User: How does a nanobody grip a site made mostly of strands, where exposed tryptophans lie among glycines and polar groups? It has to cover greasy rings while leaving their polar neighbours with hydrogen-bond partners. The target is a CBM2 domain-containing protein from Actinomycetes.

Target sequence: MSYAVVGQWNGGFQADVRVTAGSAPIRGWTVRWTYANGQTVAQSWSATITSSGSSVTATNVAYNGSLGAGASTTFGLIGSWTGSNTAPTPTCTATT

Starting nanobody: EVQLVESGGGLVQPGRSLTLSCAASGFTSSDNLVGWYRQAPGKQRELVAAIFRKYTFYADSVKGRFTISRDNAKNSIYLQMNSLRPEDTALYYCAILVVEEEDGDYKGPKTYWGQGTQVTVSS

The predicted pose of the binder on its target:
Amino acid sequence: MSYAVVGQWNGGFQADVRVTAGSAPIRGWTVRWTYANGQTVAQSWSATITSSGSSVTATNVAYNGSLGAGASTTFGLIGSWTGSNTAPTPTCTATT
Amino acid sequence: EVQLVESGGGLVQPGRSLTLSCAASGFTSSDNLVGWYRQAPGKQRELVAAIFRKYTFYADSVKGRFTISRDNAKNSIYLQMNSLRPEDTALYYCAILVVEEEDGDYKGPKTYWGQGTQVTVSS
């Protein structure tokens, strides 16, 4: 599981998030993180993203929720930032 | 799909002004990152100005002289270029970063480019 800022400009950024299944296959995933610097999500792909305050929830879409053991999928987003853009530490829960 | 058409280039004397326009076809919004780039002969393409939501960026070489703006109702992006210098001579491109809505295929953002409009600053 990783969150990486792949590009940044004044007021905006692009991040990629990699979801990796553990030793057991999964049939769906939910990723959550909290932004520390007031960042917001403007656009996303390969995930359904909802936000509540600084908390972000990303869920799989129809085609990328089933992962074999050790397999990965990536979703991404375009976000807004001011001042600082500290990468959060995401957590993942899965449906088996 | 997005198509971009630049206009407003031309030959002008140093110290004069030009306004470049970029007409976008297809859906765009303030959540799309839009930039003006330029490429002079023998040089790499460089970012001149960009706009994302309320935020703007300008290269140091144009700061204070150029202004980027967006008119969402007309699907158009503008670059106001004042106090033009011979060093501003280049082919100017607009570009937009679009996240395509997609079901069934894995998609990332895509950059669309216009064909460019020539700006020449010479006495």

Model: All structures and binding effects here are predictions, as none of these nanobodies has been made or assayed. Numbering runs sequentially along each chain, without an antibody scheme. The binder's CDR1 and CDR2 loops gather around target Trp9, while CDR3 lies against target Trp45.

User: In CDR3, Gly108 only grazes target Trp45. What does the swap G108I do?

Model: Predicted binding is reduced, and the mutant has no reliable placement on the target. The loop may lack room for a branched side chain here.

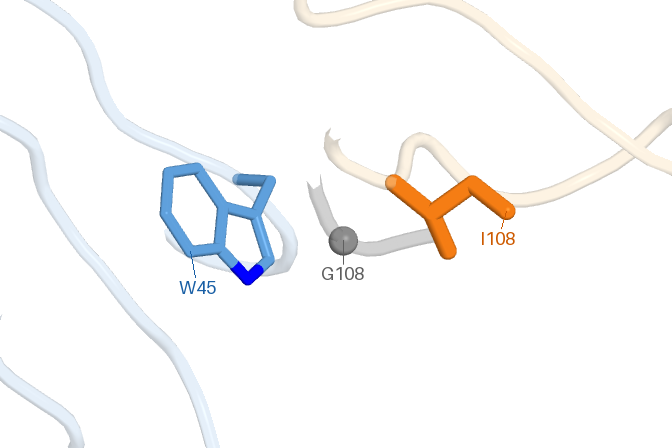
G108I beside target Trp45, with the old residue in gray, the new in orange and the target in blue. Dashes in these pictures mark polar contacts in a single prediction; a bond that most other predictions lack is treated as absent in the text.

User: Arg53 in CDR2 hydrogen-bonds to target Thr40 and rests against Ala42 and Ser80. How about R53N?

Model: It comes out behind in the prediction. Its pose is too uncertain to read, but asparagine is probably too short to reach arginine's partners.

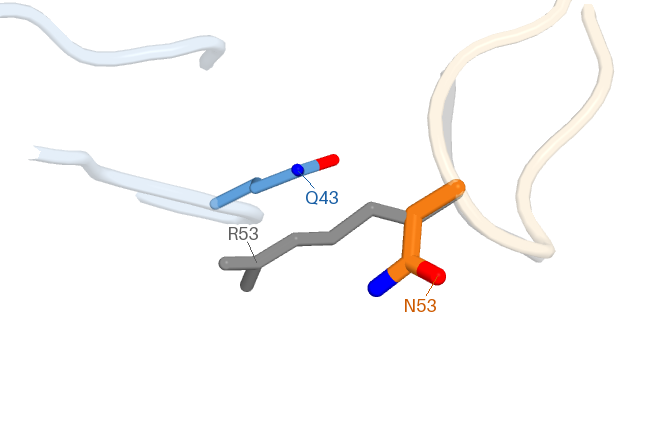
R53N near target Gln43, with the old binder laid onto the new pose.

User: And V99L? That CDR3 valine sits against target Gln43 and Trp45.

Model: The mutant is predicted to bind more weakly, so the starting design stays. No dependable pose emerges. Leucine is also hydrophobic, but its extra length may fit poorly.

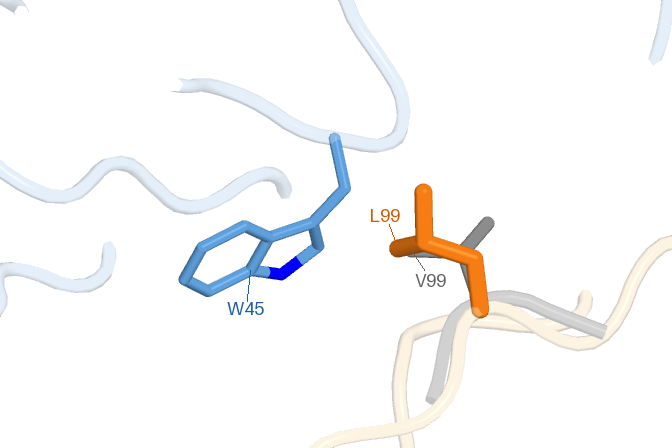
V99L near target Trp45, with the old binder superimposed on the new pose.

User: Tyr106 in CDR3 brushes target Ser46, Tyr63 and Thr74. What happens with Y106R?

Model: Predicted binding is improved, making this the best design so far. Arg106 hydrogen-bonds to target Gln43 and the backbone of Ser44, lies against Trp45, and forms a backbone-to-backbone hydrogen bond with Ser46. Elsewhere, binder Asp105 meets target Tyr63, and binder Arg53 trades its contact with target Ala42 for a hydrogen bond to Ser80. Arginine likely suits this spot because it can both donate hydrogen bonds and lie along an aromatic ring.

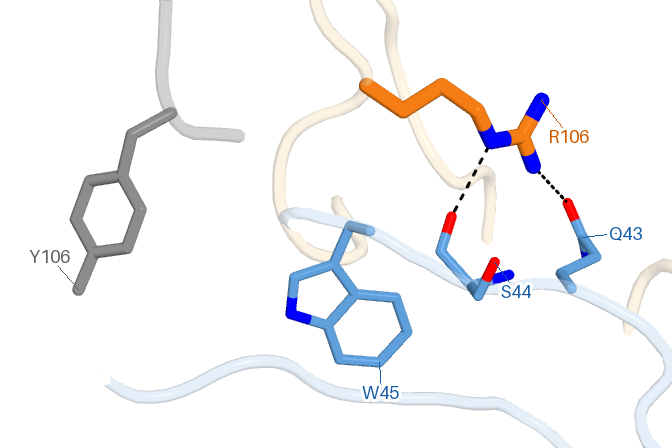
Y106R with target Gln43, Ser44 and Trp45, the old binder overlaid on the new pose.

User: With Y106R carried forward, what about P109M? The CDR3 proline rests on target Trp45.

Model: Predicted affinity is far lower, and the binder cannot be placed with confidence. A flexible methionine may give up the loop shape that proline's ring enforces.

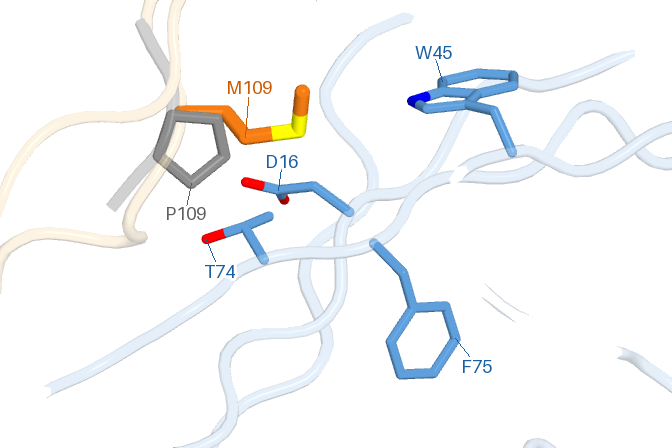
P109M with target Asp16, Trp45, Thr74 and Phe75, the old binder overlaid on the new pose.

User: Binder Gly108 still just skims target Trp45. How does G108I fare alongside Arg106?

Model: It comes out far behind the best design so far in the prediction, again without a trustworthy pose. The nearby arginine apparently does nothing to make bulk acceptable here.

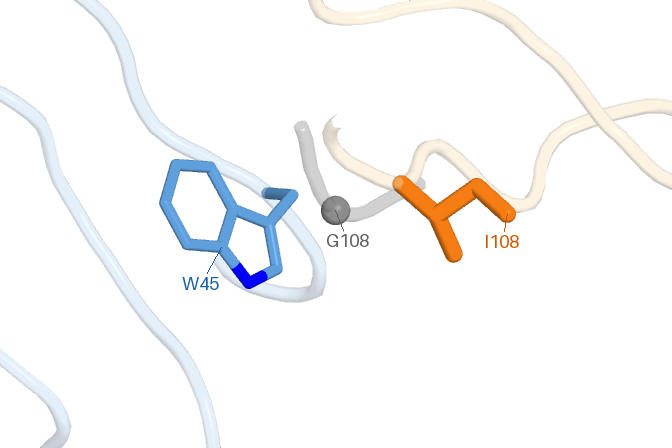
G108I next to target Trp45.

User: Lys107 in CDR3 makes only glancing contact with target Trp45 and Tyr63. What does K107G do?

Model: Predicted binding is essentially unchanged, and lysine stays. Glycine brushes the same target residues plus Ser46, while binder Asp105 loses its contact with target Tyr63. The lysine side chain seems to contribute little overall.

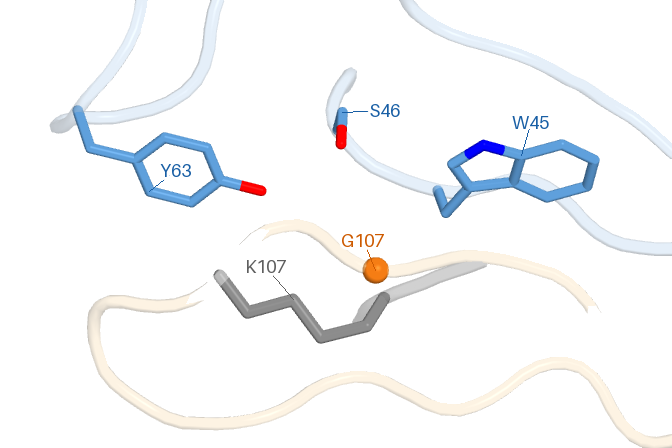
K107G with target Trp45, Ser46 and Tyr63.

User: Tyr55 in CDR2 lies against target Asn10, Gly11 and Thr82. What about Y55R?

Model: This mutant has lower predicted affinity. Arginine keeps the contacts with target Asn10 and Gly11 but loses Thr82, suggesting that a broad, rigid ring spans these target loops better.

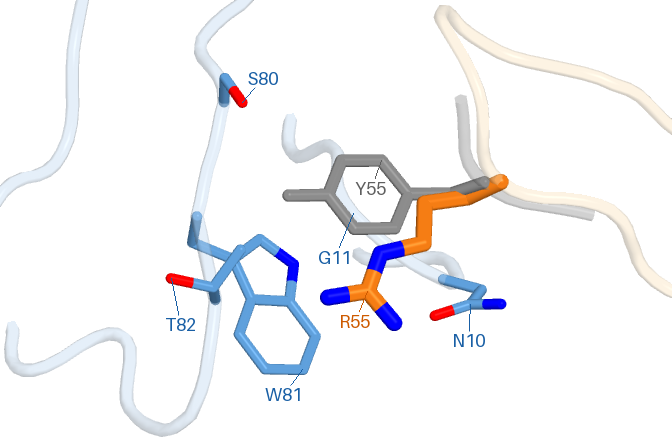
Y55R with target Asn10, Gly11, Ser80, Trp81 and Thr82.

User: And L33P, where the CDR1 leucine leans on target Trp9?

Model: It is predicted to bind more weakly. Proline still meets Trp9, and binder Leu97 gains contact with target Ile78, but binder Arg53 loses its hydrogen bond to target Ser80 and returns to Ala42. Proline's constrained backbone may shift how the neighbouring loops sit.

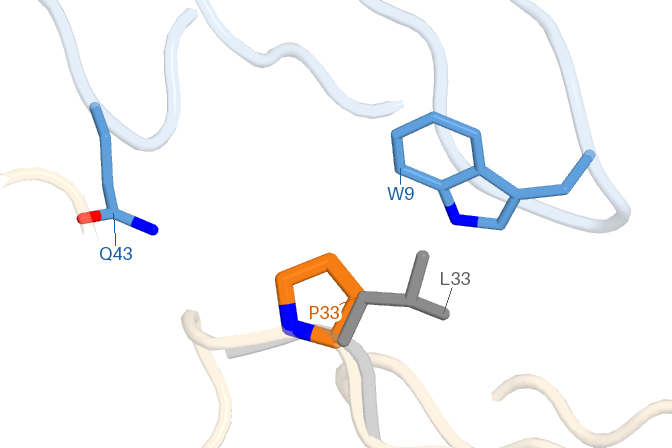
L33P with target Trp9 and Gln43.

User: Back at binder Lys107, with its faint contacts to target Trp45 and Tyr63, what does K107Y give?

Model: It comes out ahead in the prediction and joins Y106R in the best design so far. Tyrosine touches the same residues just as lightly, so the contacts do not explain the gain. An effect on the loop's shape is one possibility.

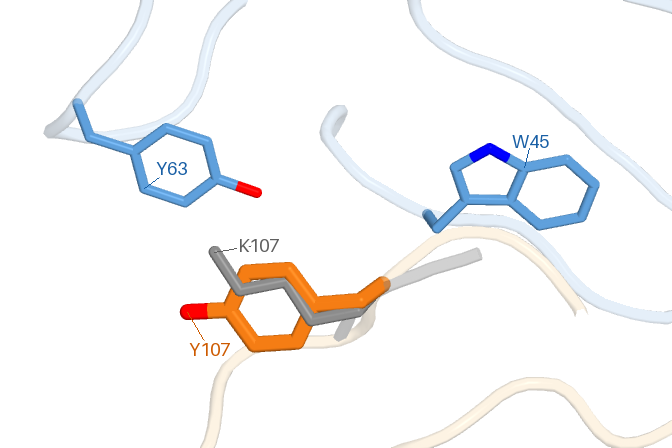
K107Y with target Trp45 and Tyr63.

User: Phe57 in CDR2 hardly reaches target Asn10. How about F57D?

Model: Predicted affinity is higher, so the best design so far now carries F57D too. Aspartate also only grazes Asn10, and no new contact accounts for the result. Perhaps a charged group suits the edge of the interface better than a greasy ring with little to cover.

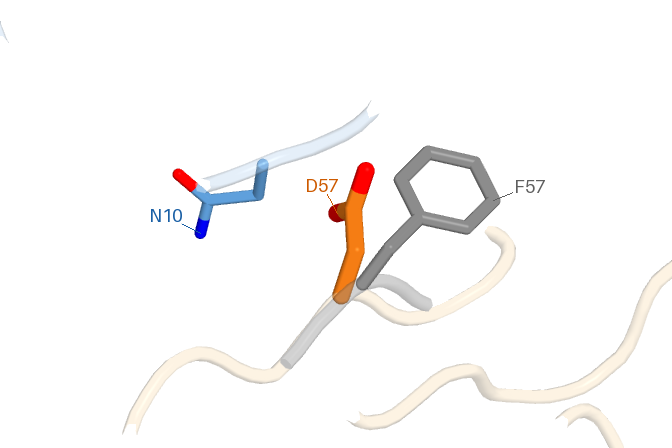
F57D beside target Asn10.

User: On that design, what does G108V do, given the binder glycine's light touch on target Trp45?

Model: Predicted binding is greatly reduced. Valine itself scarcely meets Trp45. Binder Arg106 gains target Tyr63 but loses Trp45 and its bond to the Ser44 backbone, and binder Pro109 loses target Gln14. Together with the isoleucine results, this suggests that the loop needs glycine's small size or backbone freedom to position its neighbours.

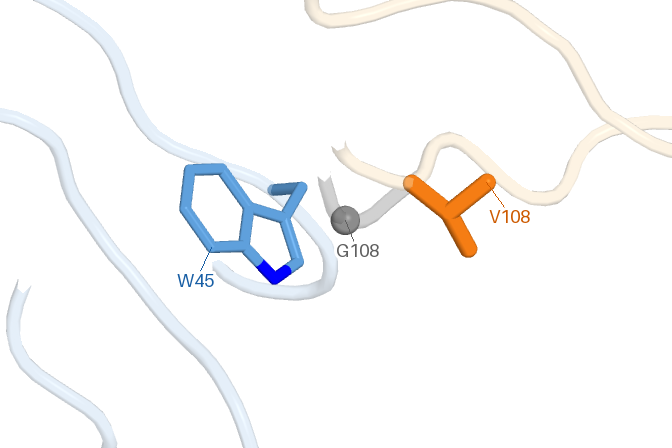
G108V beside target Trp45.

User: Binder Pro109 now sits against target Gln14 as well as Trp45. What about P109Y?

Model: The mutant is predicted to bind far more weakly. Tyrosine keeps both partners, and binder Tyr107 even settles against target Tyr63, so the contacts alone leave the drop unexplained. As with methionine, losing proline's backbone restraint may be the cost.

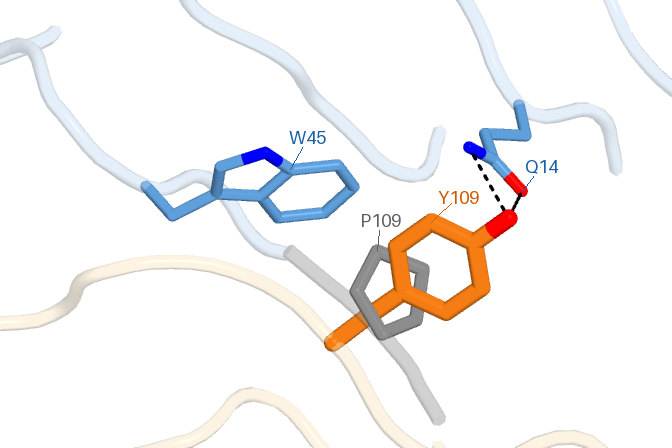
P109Y with target Gln14 and Trp45.

User: And P109W, replacing the same proline against target Gln14 and Trp45?

Model: That falls far behind in the prediction, with no credible pose. A flexible chain and both aromatics fare badly here, which points to a need for proline's compact, rigid ring.

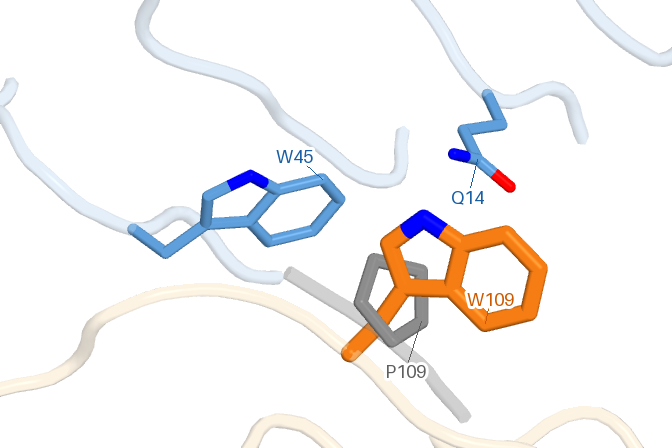
P109W with target Gln14 and Trp45.

User: Asp31 in CDR1 rests against target Gln43 and hydrogen-bonds to it through its own backbone. What does D31T change?

Model: Predicted affinity is lower. Threonine keeps the backbone bond and replaces the packing with a side-chain hydrogen bond to Gln43. An exposed hydrogen bond competes with water, so it may not repay the loss of aspartate's fit or charge.

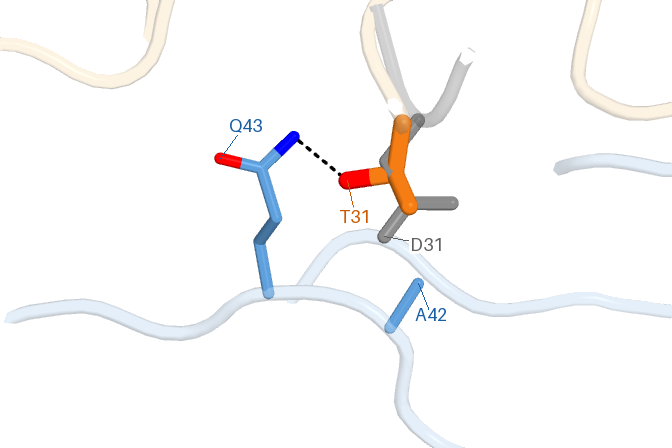
D31T with target Ala42 and Gln43.

User: Phe52 in CDR2 covers target Trp9, Gly11, Gly12 and Ile78. How does F52L do?

Model: Predicted binding is sharply reduced, and the binder's position becomes uncertain. Glycines leave the target's backbone open to a flat ring, and the smaller, branched leucine probably cannot cover that surface.

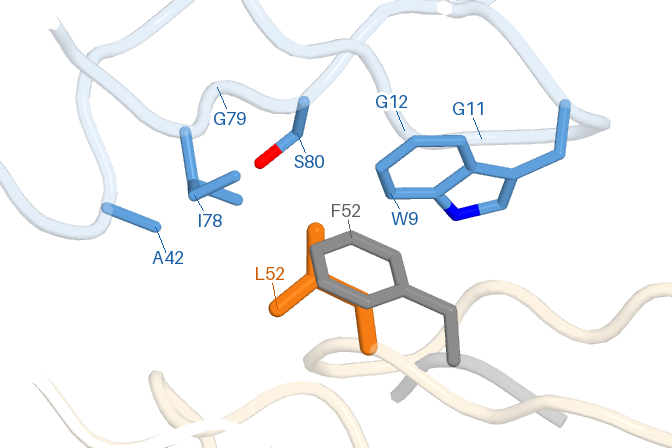
F52L amid target residues including Trp9, Gly11, Gly12 and Ile78.

User: Binder Arg106 lies on target Trp45 and bonds to the backbones of Ser44 and Ser46. What about R106G?

Model: Its predicted affinity is much lower. Glycine holds no lasting contact with the target, and even the backbone bond to Ser46 goes. Since the original tyrosine also lacks that bond, arginine's side chain probably anchors the loop where it can form.

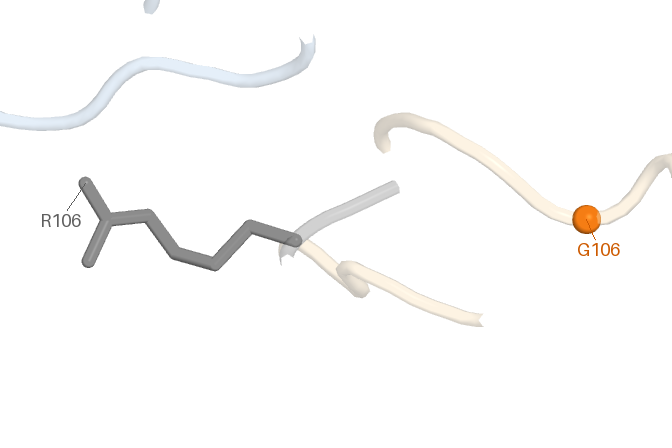
R106G with the old binder overlaid on the new pose and no target residue near enough to draw.

User: What does V99M do to the binder valine's fit against target Gln43 and Trp45?

Model: The mutant comes out far behind in the prediction. Methionine retains both partners and binder Tyr107 moves against target Tyr63, but binder Pro109 loses target Gln14. Like leucine, methionine may be too long to let CDR3 sit as it does with valine.

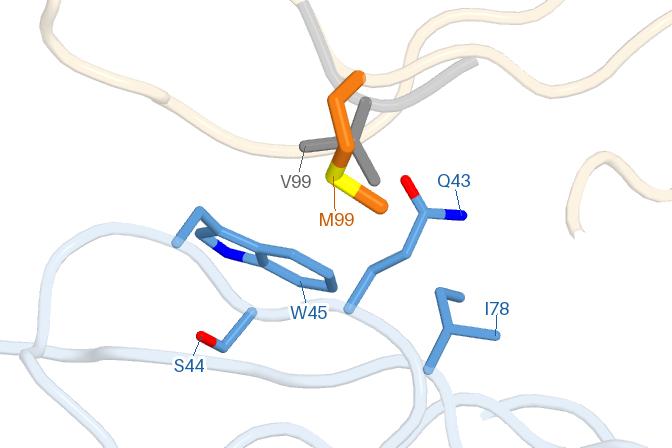
V99M with target Gln43, Ser44, Trp45 and Ile78.

User: Binder Tyr107 lightly contacts target Trp45 and Tyr63. What happens with Y107E?

Model: It is predicted to bind more weakly, so tyrosine stays. Glutamate skims only Trp45, and binder Arg106 loses both its contact with that ring and its bond to the target's Ser44 backbone. A negative neighbour may draw the arginine away, as lysine, glycine and tyrosine all leave those contacts intact.

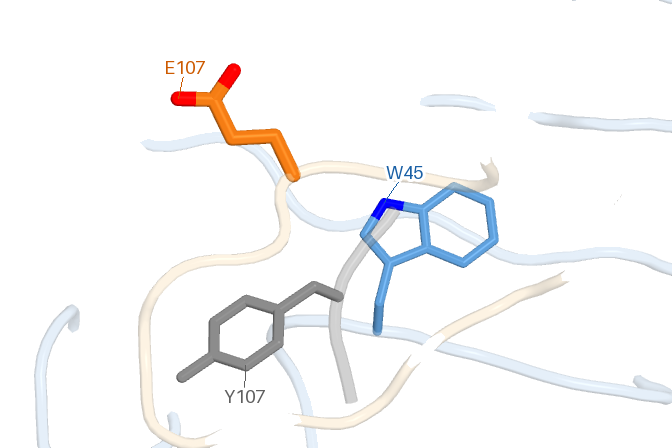
Y107E near target Trp45, with the old binder superimposed on the new pose.

User: Which design is best overall?

Model: The one carrying F57D, Y106R and K107Y. It is predicted to bind far more tightly than the starting nanobody, though confidence in its modelled interface is only moderate.

Its sequence is: EVQLVESGGGLVQPGRSLTLSCAASGFTSSDNLVGWYRQAPGKQRELVAAIFRKYTDYADSVKGRFTISRDNAKNSIYLQMNSLRPEDTALYYCAILVVEEEDGDRYGPKTYWGQGTQVTVSS

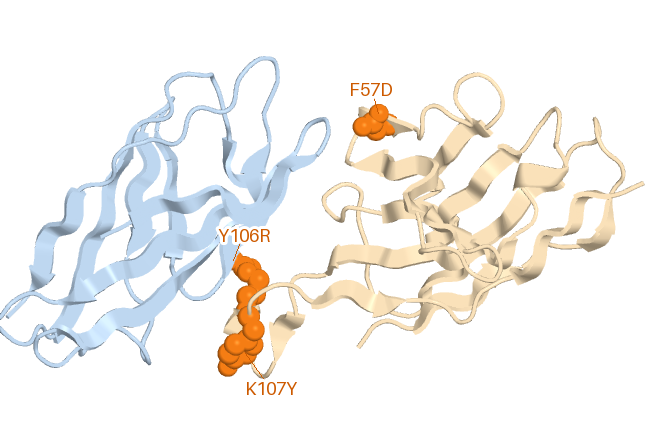
The final complex, with the target pale blue, the binder pale orange and the side chains from F57D, Y106R and K107Y as orange spheres.

User: So what does this target want from a binder?

Model: The predictions favor covering target Trp9 and Trp45 while hydrogen-bonding to the groups around them. On the Trp9 side, that means an aliphatic Leu33 and a flat aromatic Phe52 in the binder, with the ring of Tyr55 across the adjacent target loops. The binder's long Arg53 reaches target Ser80, and the backbones of its Thr56 and Asp31 bond to target Asn10 and Gln43, respectively.

Around target Trp45, they favor a compact Val99, a rigid Pro109 and an Arg106 that meets both the ring and the target's backbone, with Gly108 kept small. At the binder's margins, Tyr107 and Asp57 are preferred, for reasons the contacts leave open.

They weigh against longer side chains at binder position 99, branched ones at 108, bulky ones at 109, smaller ones at 52, 53 or 106, threonine at 31, proline at 33, arginine at 55 and glutamate at 107. Keeping or adding a contact is not enough in these predictions, so judge each swap by what its neighbours lose as well.